# Designing a minibinder against a putative thioesterase

The target was a putative thioesterase from Alphaproteobacteria.

Target sequence: MSKSGPSPRSAYSDFQSLQTRWEDNDAYGHMNNIVHYSLIDTAVTNWQRDRGFFDVDDVKFMVVQSGCTYFAEARYPDTVHAGLRVAKIGRTSWTYEIGLFRNEENAAFAEGFFAQVQVDDDTGRPSPIKDTFRQHLEQILVSP

Starting binder sequence: SSKIRFRRLIAVIRIFKAGTDELLFEQRLQRDGDLSLDDFLAFAQAVIDAAFRIFTNNPELSKGGVRTEVPQKAEFLERPN

A model of the two together, with the target as the first chain:
């Protein structure tokens, strides 16, 4: 997570275009920090769904910490692009980092992170990341 | 699956002035009991709703220059070996 300012698009490995108007802004007519959480959650969920994370029934993936830094004013109804990367992978947990970019801007207007853990459904406890999911996470792991 | 059980769910919403550790707003949410996965999901929604109310009631916080952190803790129900 950047302390000094917004990251460029090149800092992220996987990109999605997200529709803000139909879900997050129509009822209220503006984009605020809660909308940023929804977009970050959607980006992570989409990435995981596309890679089969929800197609298994013996483990679940749970958010244990999250955050977002908001650098610039959100505006109704910008086009939002979400860039995704994995900051670190542990034995049972990992951390996604997400940058939100409006329109054609190269600097993120918001940056977030989601720390998740794999939980074994039978024991109710954290368990070692399944090899297939670890391989997916490694594909977008940030290089030191 | 419904086999996942929690003893306690905690979340703290903290809003800081961006680039600093100056705390601007803090709210804690907690549920205790024998909690199911459905309770976990409802709690997650309650945290989102609480954050929404904070920004709705304090629109100056929505204009940028803030960092929001939401540390969360789910304490699993203890199980025998």

All structures and binding changes described here were predicted by computation, not observed experimentally.

## 1. Positions 72 and 78

Changing the binder's Q to R at position 72 and E to F at position 78 left predicted binding essentially unchanged. In strand 3, R72 hydrogen-bonded to target V64 and S66, while loop residue F78 traded a salt bridge with target R125 for packing against G124 and R125. Gains and losses may have cancelled. The start remained the running best.

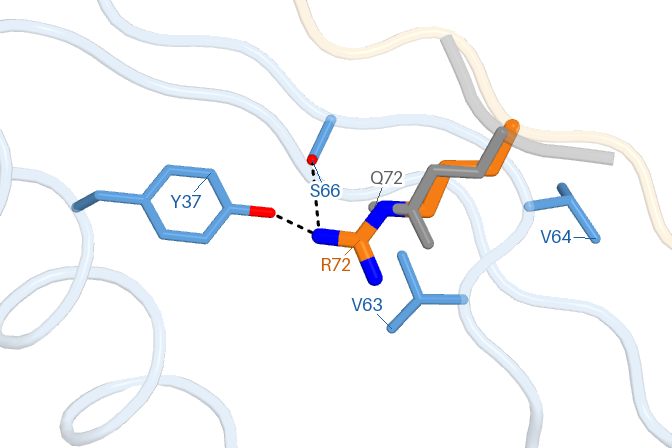
Q to R at position 72 near target V64 and S66, with the old side chain gray, the new orange and target residues blue. Only one of the repeated predictions is pictured each time, with dashes for its possible hydrogen bonds; only those that persist from model to model count as bonds in the text.

## 2. Position 68

With T to L at position 68, predicted binding was greatly improved, giving a new running best. This strand 3 residue kept its backbone hydrogen bond to target C68 and now reached target Y37. A longer, nonpolar side chain probably suited that aromatic surface better than short, polar threonine.

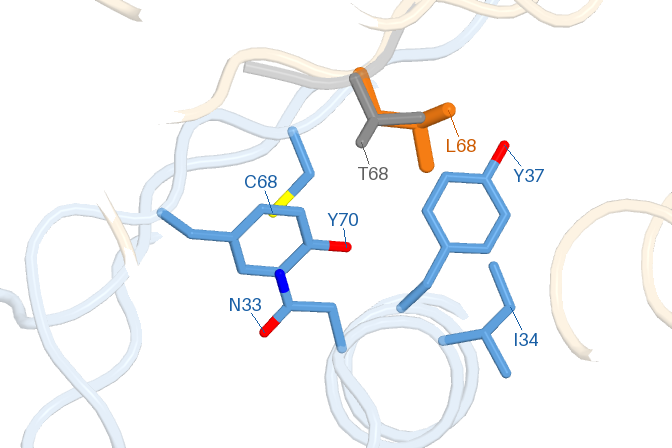
T to L at position 68, with target Y37 and C68.

## 3. Position 55

Substituting F to H at position 55 made the modelled interaction much weaker. In helix 1, phenylalanine had rested against target N33; histidine hydrogen-bonded to target N32 instead. Binder G65 and V66 also lost their backbone bonds to target Y70, suggesting that the disturbance spread to the strand.

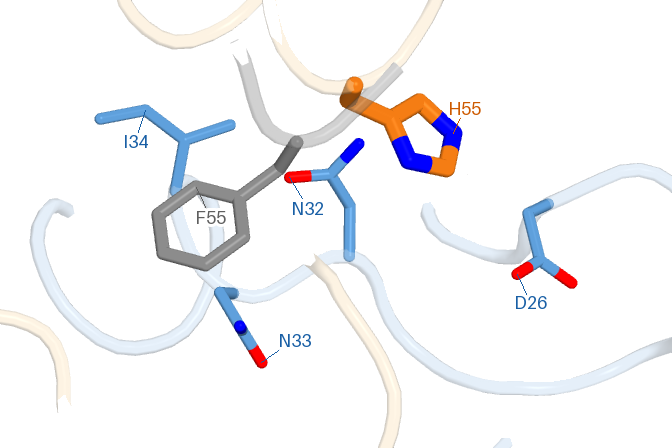
F to H at position 55, with target N32 and N33.

## 4. Position 55

The mutant with F to L at position 55 came out far behind in the prediction. Phenylalanine had contacted target N33, but leucine could not be placed reliably, so contacts could not explain the loss.

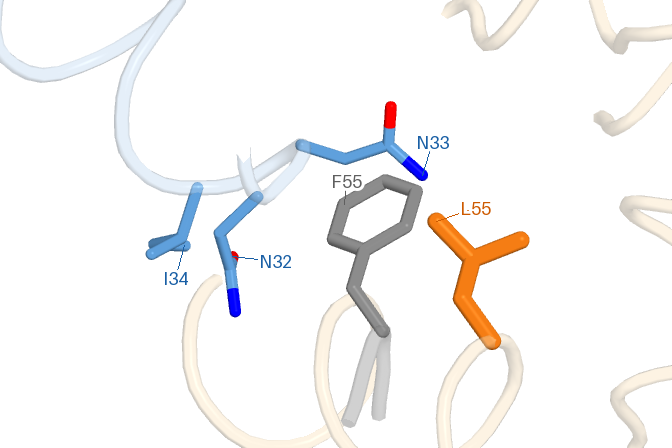
F to L at position 55, with target N32, N33 and I34.

## 5. Position 66

Predicted binding was much weaker after V to Y at position 66. Tyrosine reached target N33 from strand 3, but both it and binder G65 lost their backbone hydrogen bonds to target Y70. Accommodating the bulky ring probably disrupted the strand pairing.

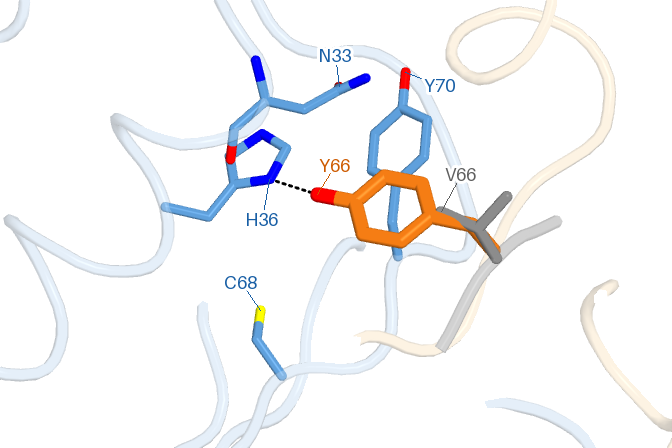
V to Y at position 66, with target N33 and Y70.

## 6. Positions 55 and 56

Combining F to Q at position 55 with T to L at position 56 gave a far poorer predicted binder. Glutamine replaced packing against target N33 with a hydrogen bond, leucine lost threonine's bond to target N32, and the binder shifted on the target. Either helix substitution could have been responsible.

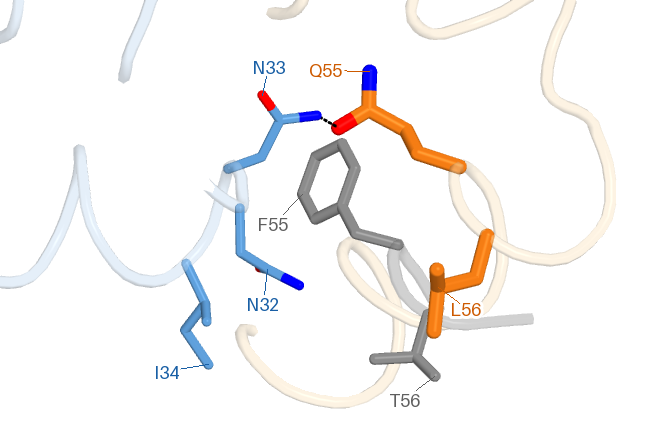
F to Q at position 55 and T to L at position 56, with target N32 and N33.

## 7. Position 68

The substitution L to F at position 68 reduced predicted binding. The ring retained contact with target Y37 and added packing against C68 and Y70, but binder G65 lost its bond to target Y70, and binder T56 its bond to target N32. Phenylalanine may have crowded its neighbours.

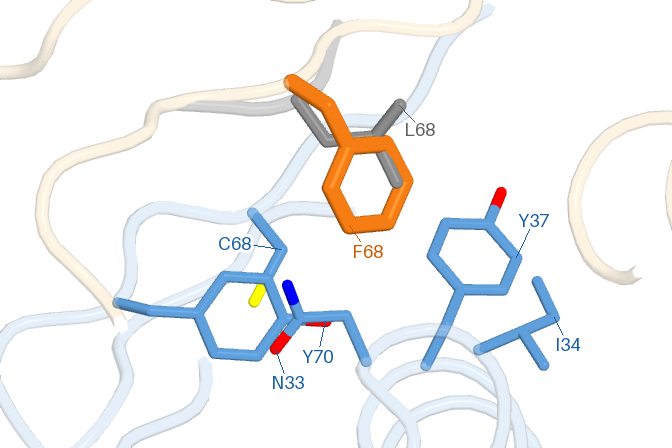
L to F at position 68, with target Y37, C68 and Y70.

## 8. Position 68

With L to V at position 68, the modelled interaction got much weaker. Valine kept the backbone bond to target C68 and touched target Y70, but no longer met target Y37. Like threonine, it was apparently too short. Leucine stayed.

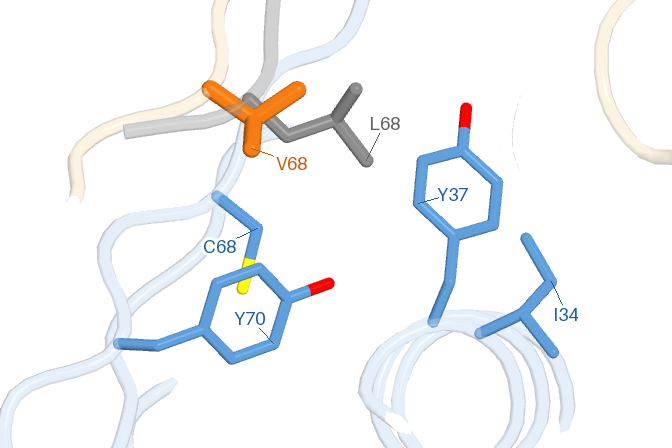
L to V at position 68, with target Y37, C68 and Y70.

## 9. Position 64

The mutant with G to P at position 64 came out ahead in the prediction and became the running best. Glycine had only grazed target Y70 and F71, whereas proline lay against F71, A72 and E73. Its ring probably supplied packing surface and stiffened the binder's loop.

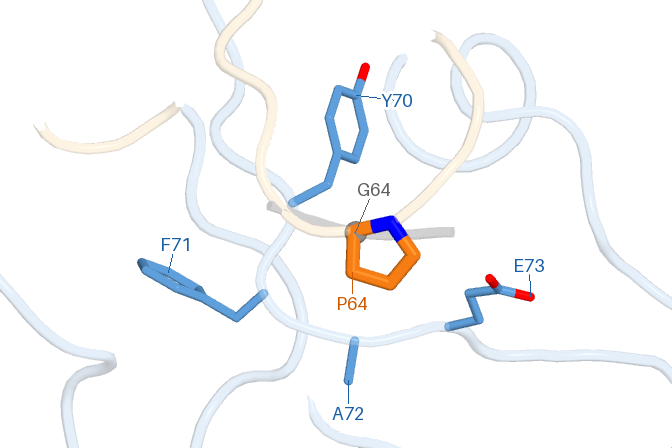
G to P at position 64, with target F71, A72 and E73.

## 10. Position 6

Predicted binding was about the same after F to W at position 6, which was not kept. Either ring met target M62 from this loop. Binder I4 exchanged contacts with target M62 and V119 for G124, so the added bulk seemed merely to rearrange the packing.

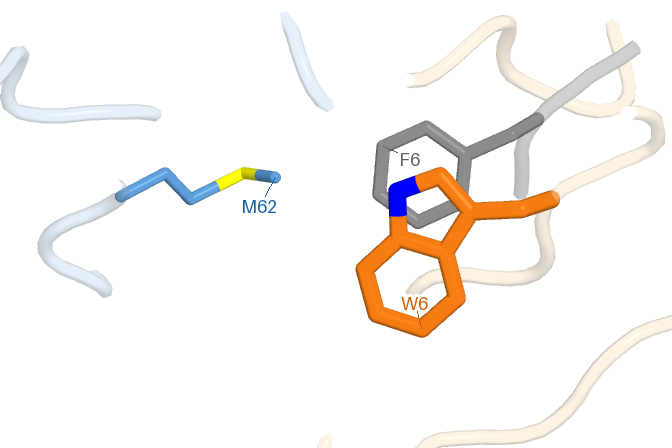
F to W at position 6, with target M62.

## 11. Positions 40 and 62

Together, F to Y at position 40 and S to N at position 62 improved predicted binding, and both entered the running best. In helix 1, tyrosine preserved packing against target M62 and added a hydrogen bond to the backbone of target V63. In the loop, asparagine kept serine's bond to target N33, added bonds to H30 and touched N32. Both plausibly helped, but neither was tested alone.

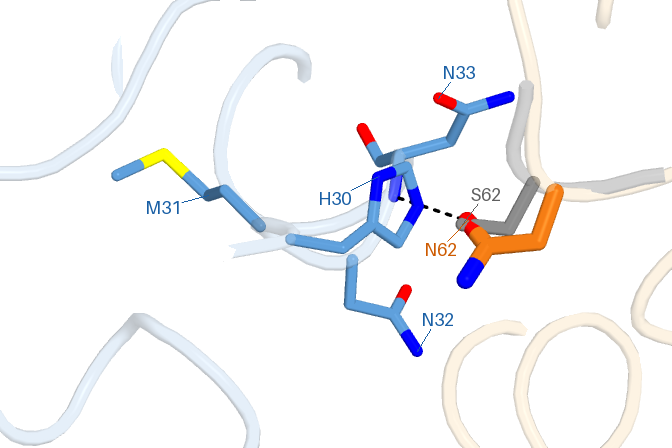
S to N at position 62, with target H30, N32 and N33.

## 12. Positions 55 and 79

Pairing F to Q at position 55 with R to I at position 79 weakened predicted binding. Glutamine bonded to the backbone of target I34 but gave up the ring's packing against N33 and I34. Isoleucine, in the binder's terminal loop, lost arginine's hydrogen bond to target D122. Either loss could have mattered.

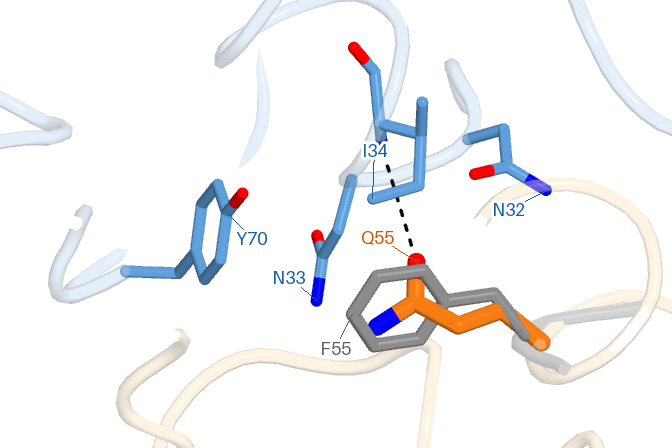
F to Q at position 55, with target N33 and I34.

## 13. Positions 62 and 64

Predicted binding was greatly reduced by N to H at position 62 with P to D at position 64. Histidine still touched target N32 but lacked asparagine's bonds to H30 and N33. Aspartate made no lasting contact where proline had fitted, perhaps being repelled by target E73. Their separate effects were unresolved.

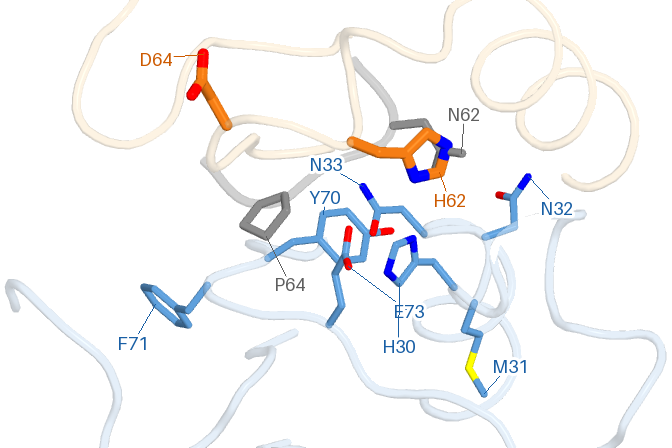
N to H at position 62 and P to D at position 64, with target H30, N33 and E73.

## 14. Positions 62 and 63

The mutant with N to T at position 62 and K to Y at position 63 was a far poorer predicted binder. Lysine had bonded to target N33 through its backbone; tyrosine reached target H30, M31, N33, H36 and E73. Threonine, however, lost asparagine's hydrogen bonds, which may have outweighed those additions.

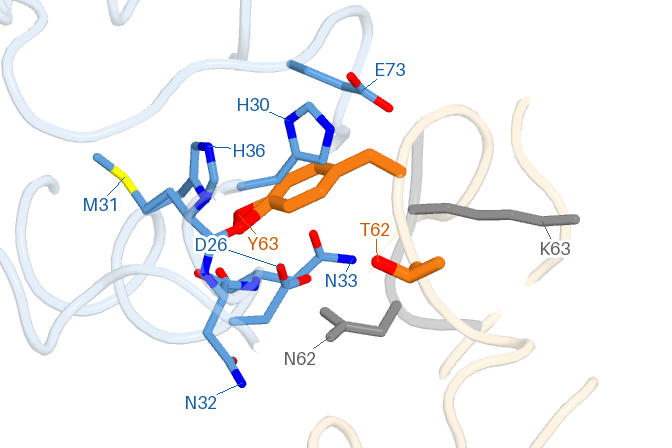
N to T at position 62 and K to Y at position 63, with target H30, N33 and H36.

## 15. Position 52

Changing F to A at position 52 left predicted binding roughly unchanged, and phenylalanine was retained. Alanine lost contact with target N32 but still touched target I34, suggesting that this helix position did not need a large ring.

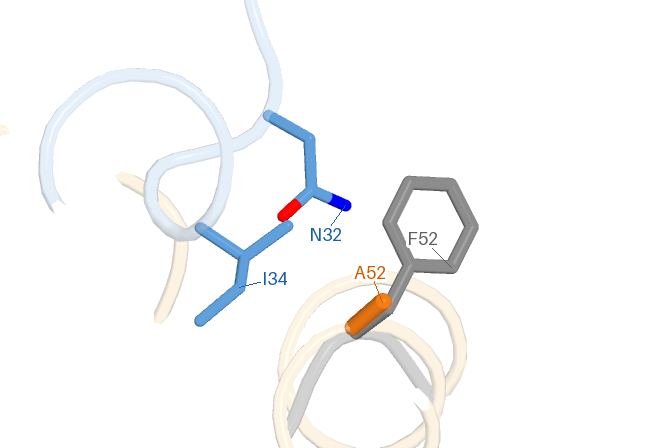
F to A at position 52, with target N32 and I34.

## 16. Position 68

The mutant with L to M at position 68 came out about level in the prediction and was not kept. Methionine preserved contacts with target Y37 and C68 and also touched I34. Its flexible, nonpolar chain apparently did the same job as leucine.

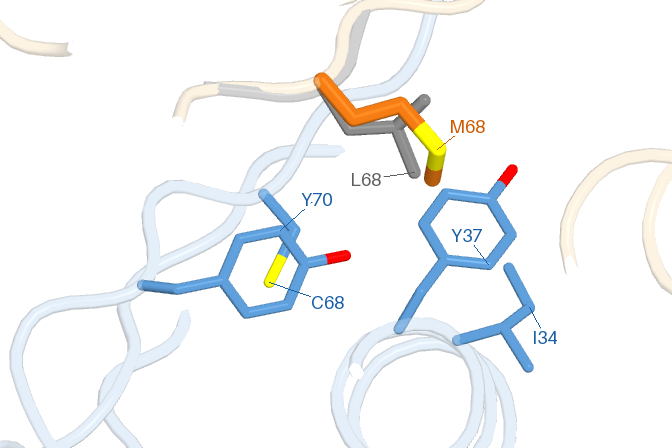
L to M at position 68, with target I34, Y37 and C68.

## 17. Position 3

After K to N at position 3, the modelled interaction was about as strong as before. This loop residue kept its backbone bond to target D121 and gained a hydrogen bond to D122, perhaps offset by losing a positive charge near these acidic residues. Lysine stayed.

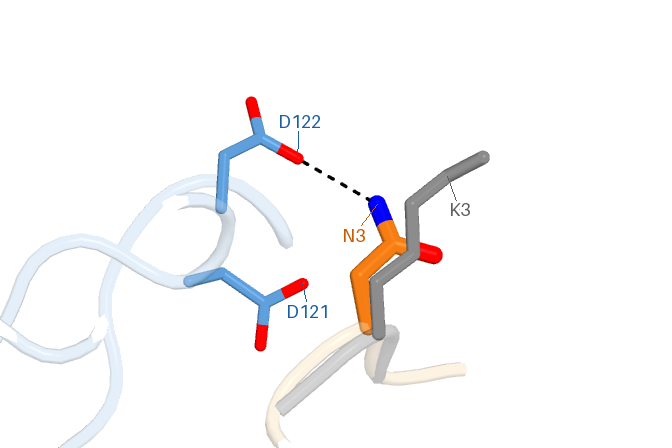
K to N at position 3, with target D121 and D122.

## 18. Position 2

Predicted binding was essentially unchanged by S to N at position 2, so serine stayed. The loop residue's hydrogen bond moved from target D121 to target K60, apparently an even trade.

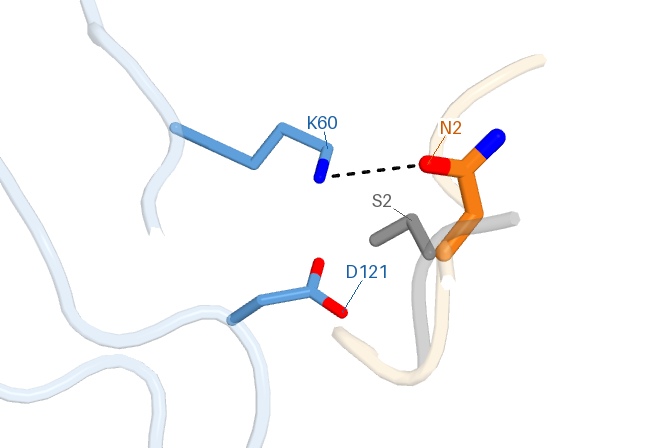
S to N at position 2, with target K60 and D121.

## The final design

The best design overall was mutant 11, a far better predicted binder than the start, with a confidently modelled interface. It carried F to Y at position 40, S to N at position 62, G to P at position 64 and T to L at position 68.

Final binder sequence: SSKIRFRRLIAVIRIFKAGTDELLFEQRLQRDGDLSLDDYLAFAQAVIDAAFRIFTNNPELNKPGVRLEVPQKAEFLERPN

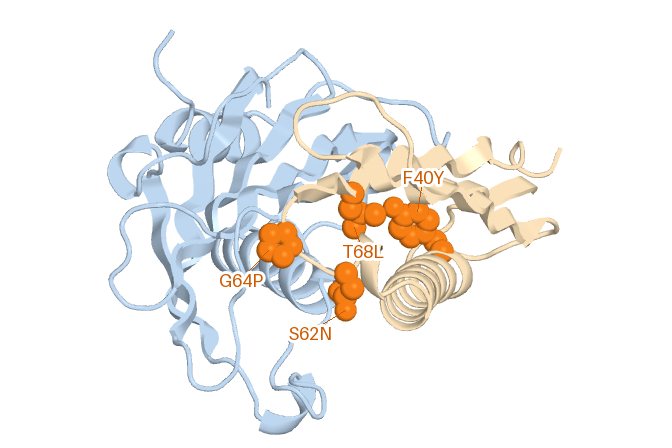
The final complex, with the target pale blue, the binder pale orange and side chains that differ from the start as orange spheres.

## What the target wants from a binder

The predictions favored a binder strand paired with the target's backbone, joining binder G65, V66, L68, V70 and Q72 to the target stretch from V64 to Y70. Binder position 68 did best with leucine or methionine, nonpolar and long enough to reach target Y37.

Around that strand, they favored phenylalanine at position 55 against target N33 and I34, and proline at position 64 against target F71 to E73. Tyrosine at position 40 and asparagine at position 62 were favored as a pair, adding hydrogen bonds to target V63 and H30 while keeping their earlier contacts. Binder positions 2, 3, 6 and 52 tolerated the substitutions tried.

The predictions disfavored short side chains or phenylalanine at position 68, tyrosine at position 66, every tested replacement of binder F55, and both double substitutions that removed binder N62. New side-chain contacts did not improve predicted binding when they came at the cost of backbone pairing with target Y70.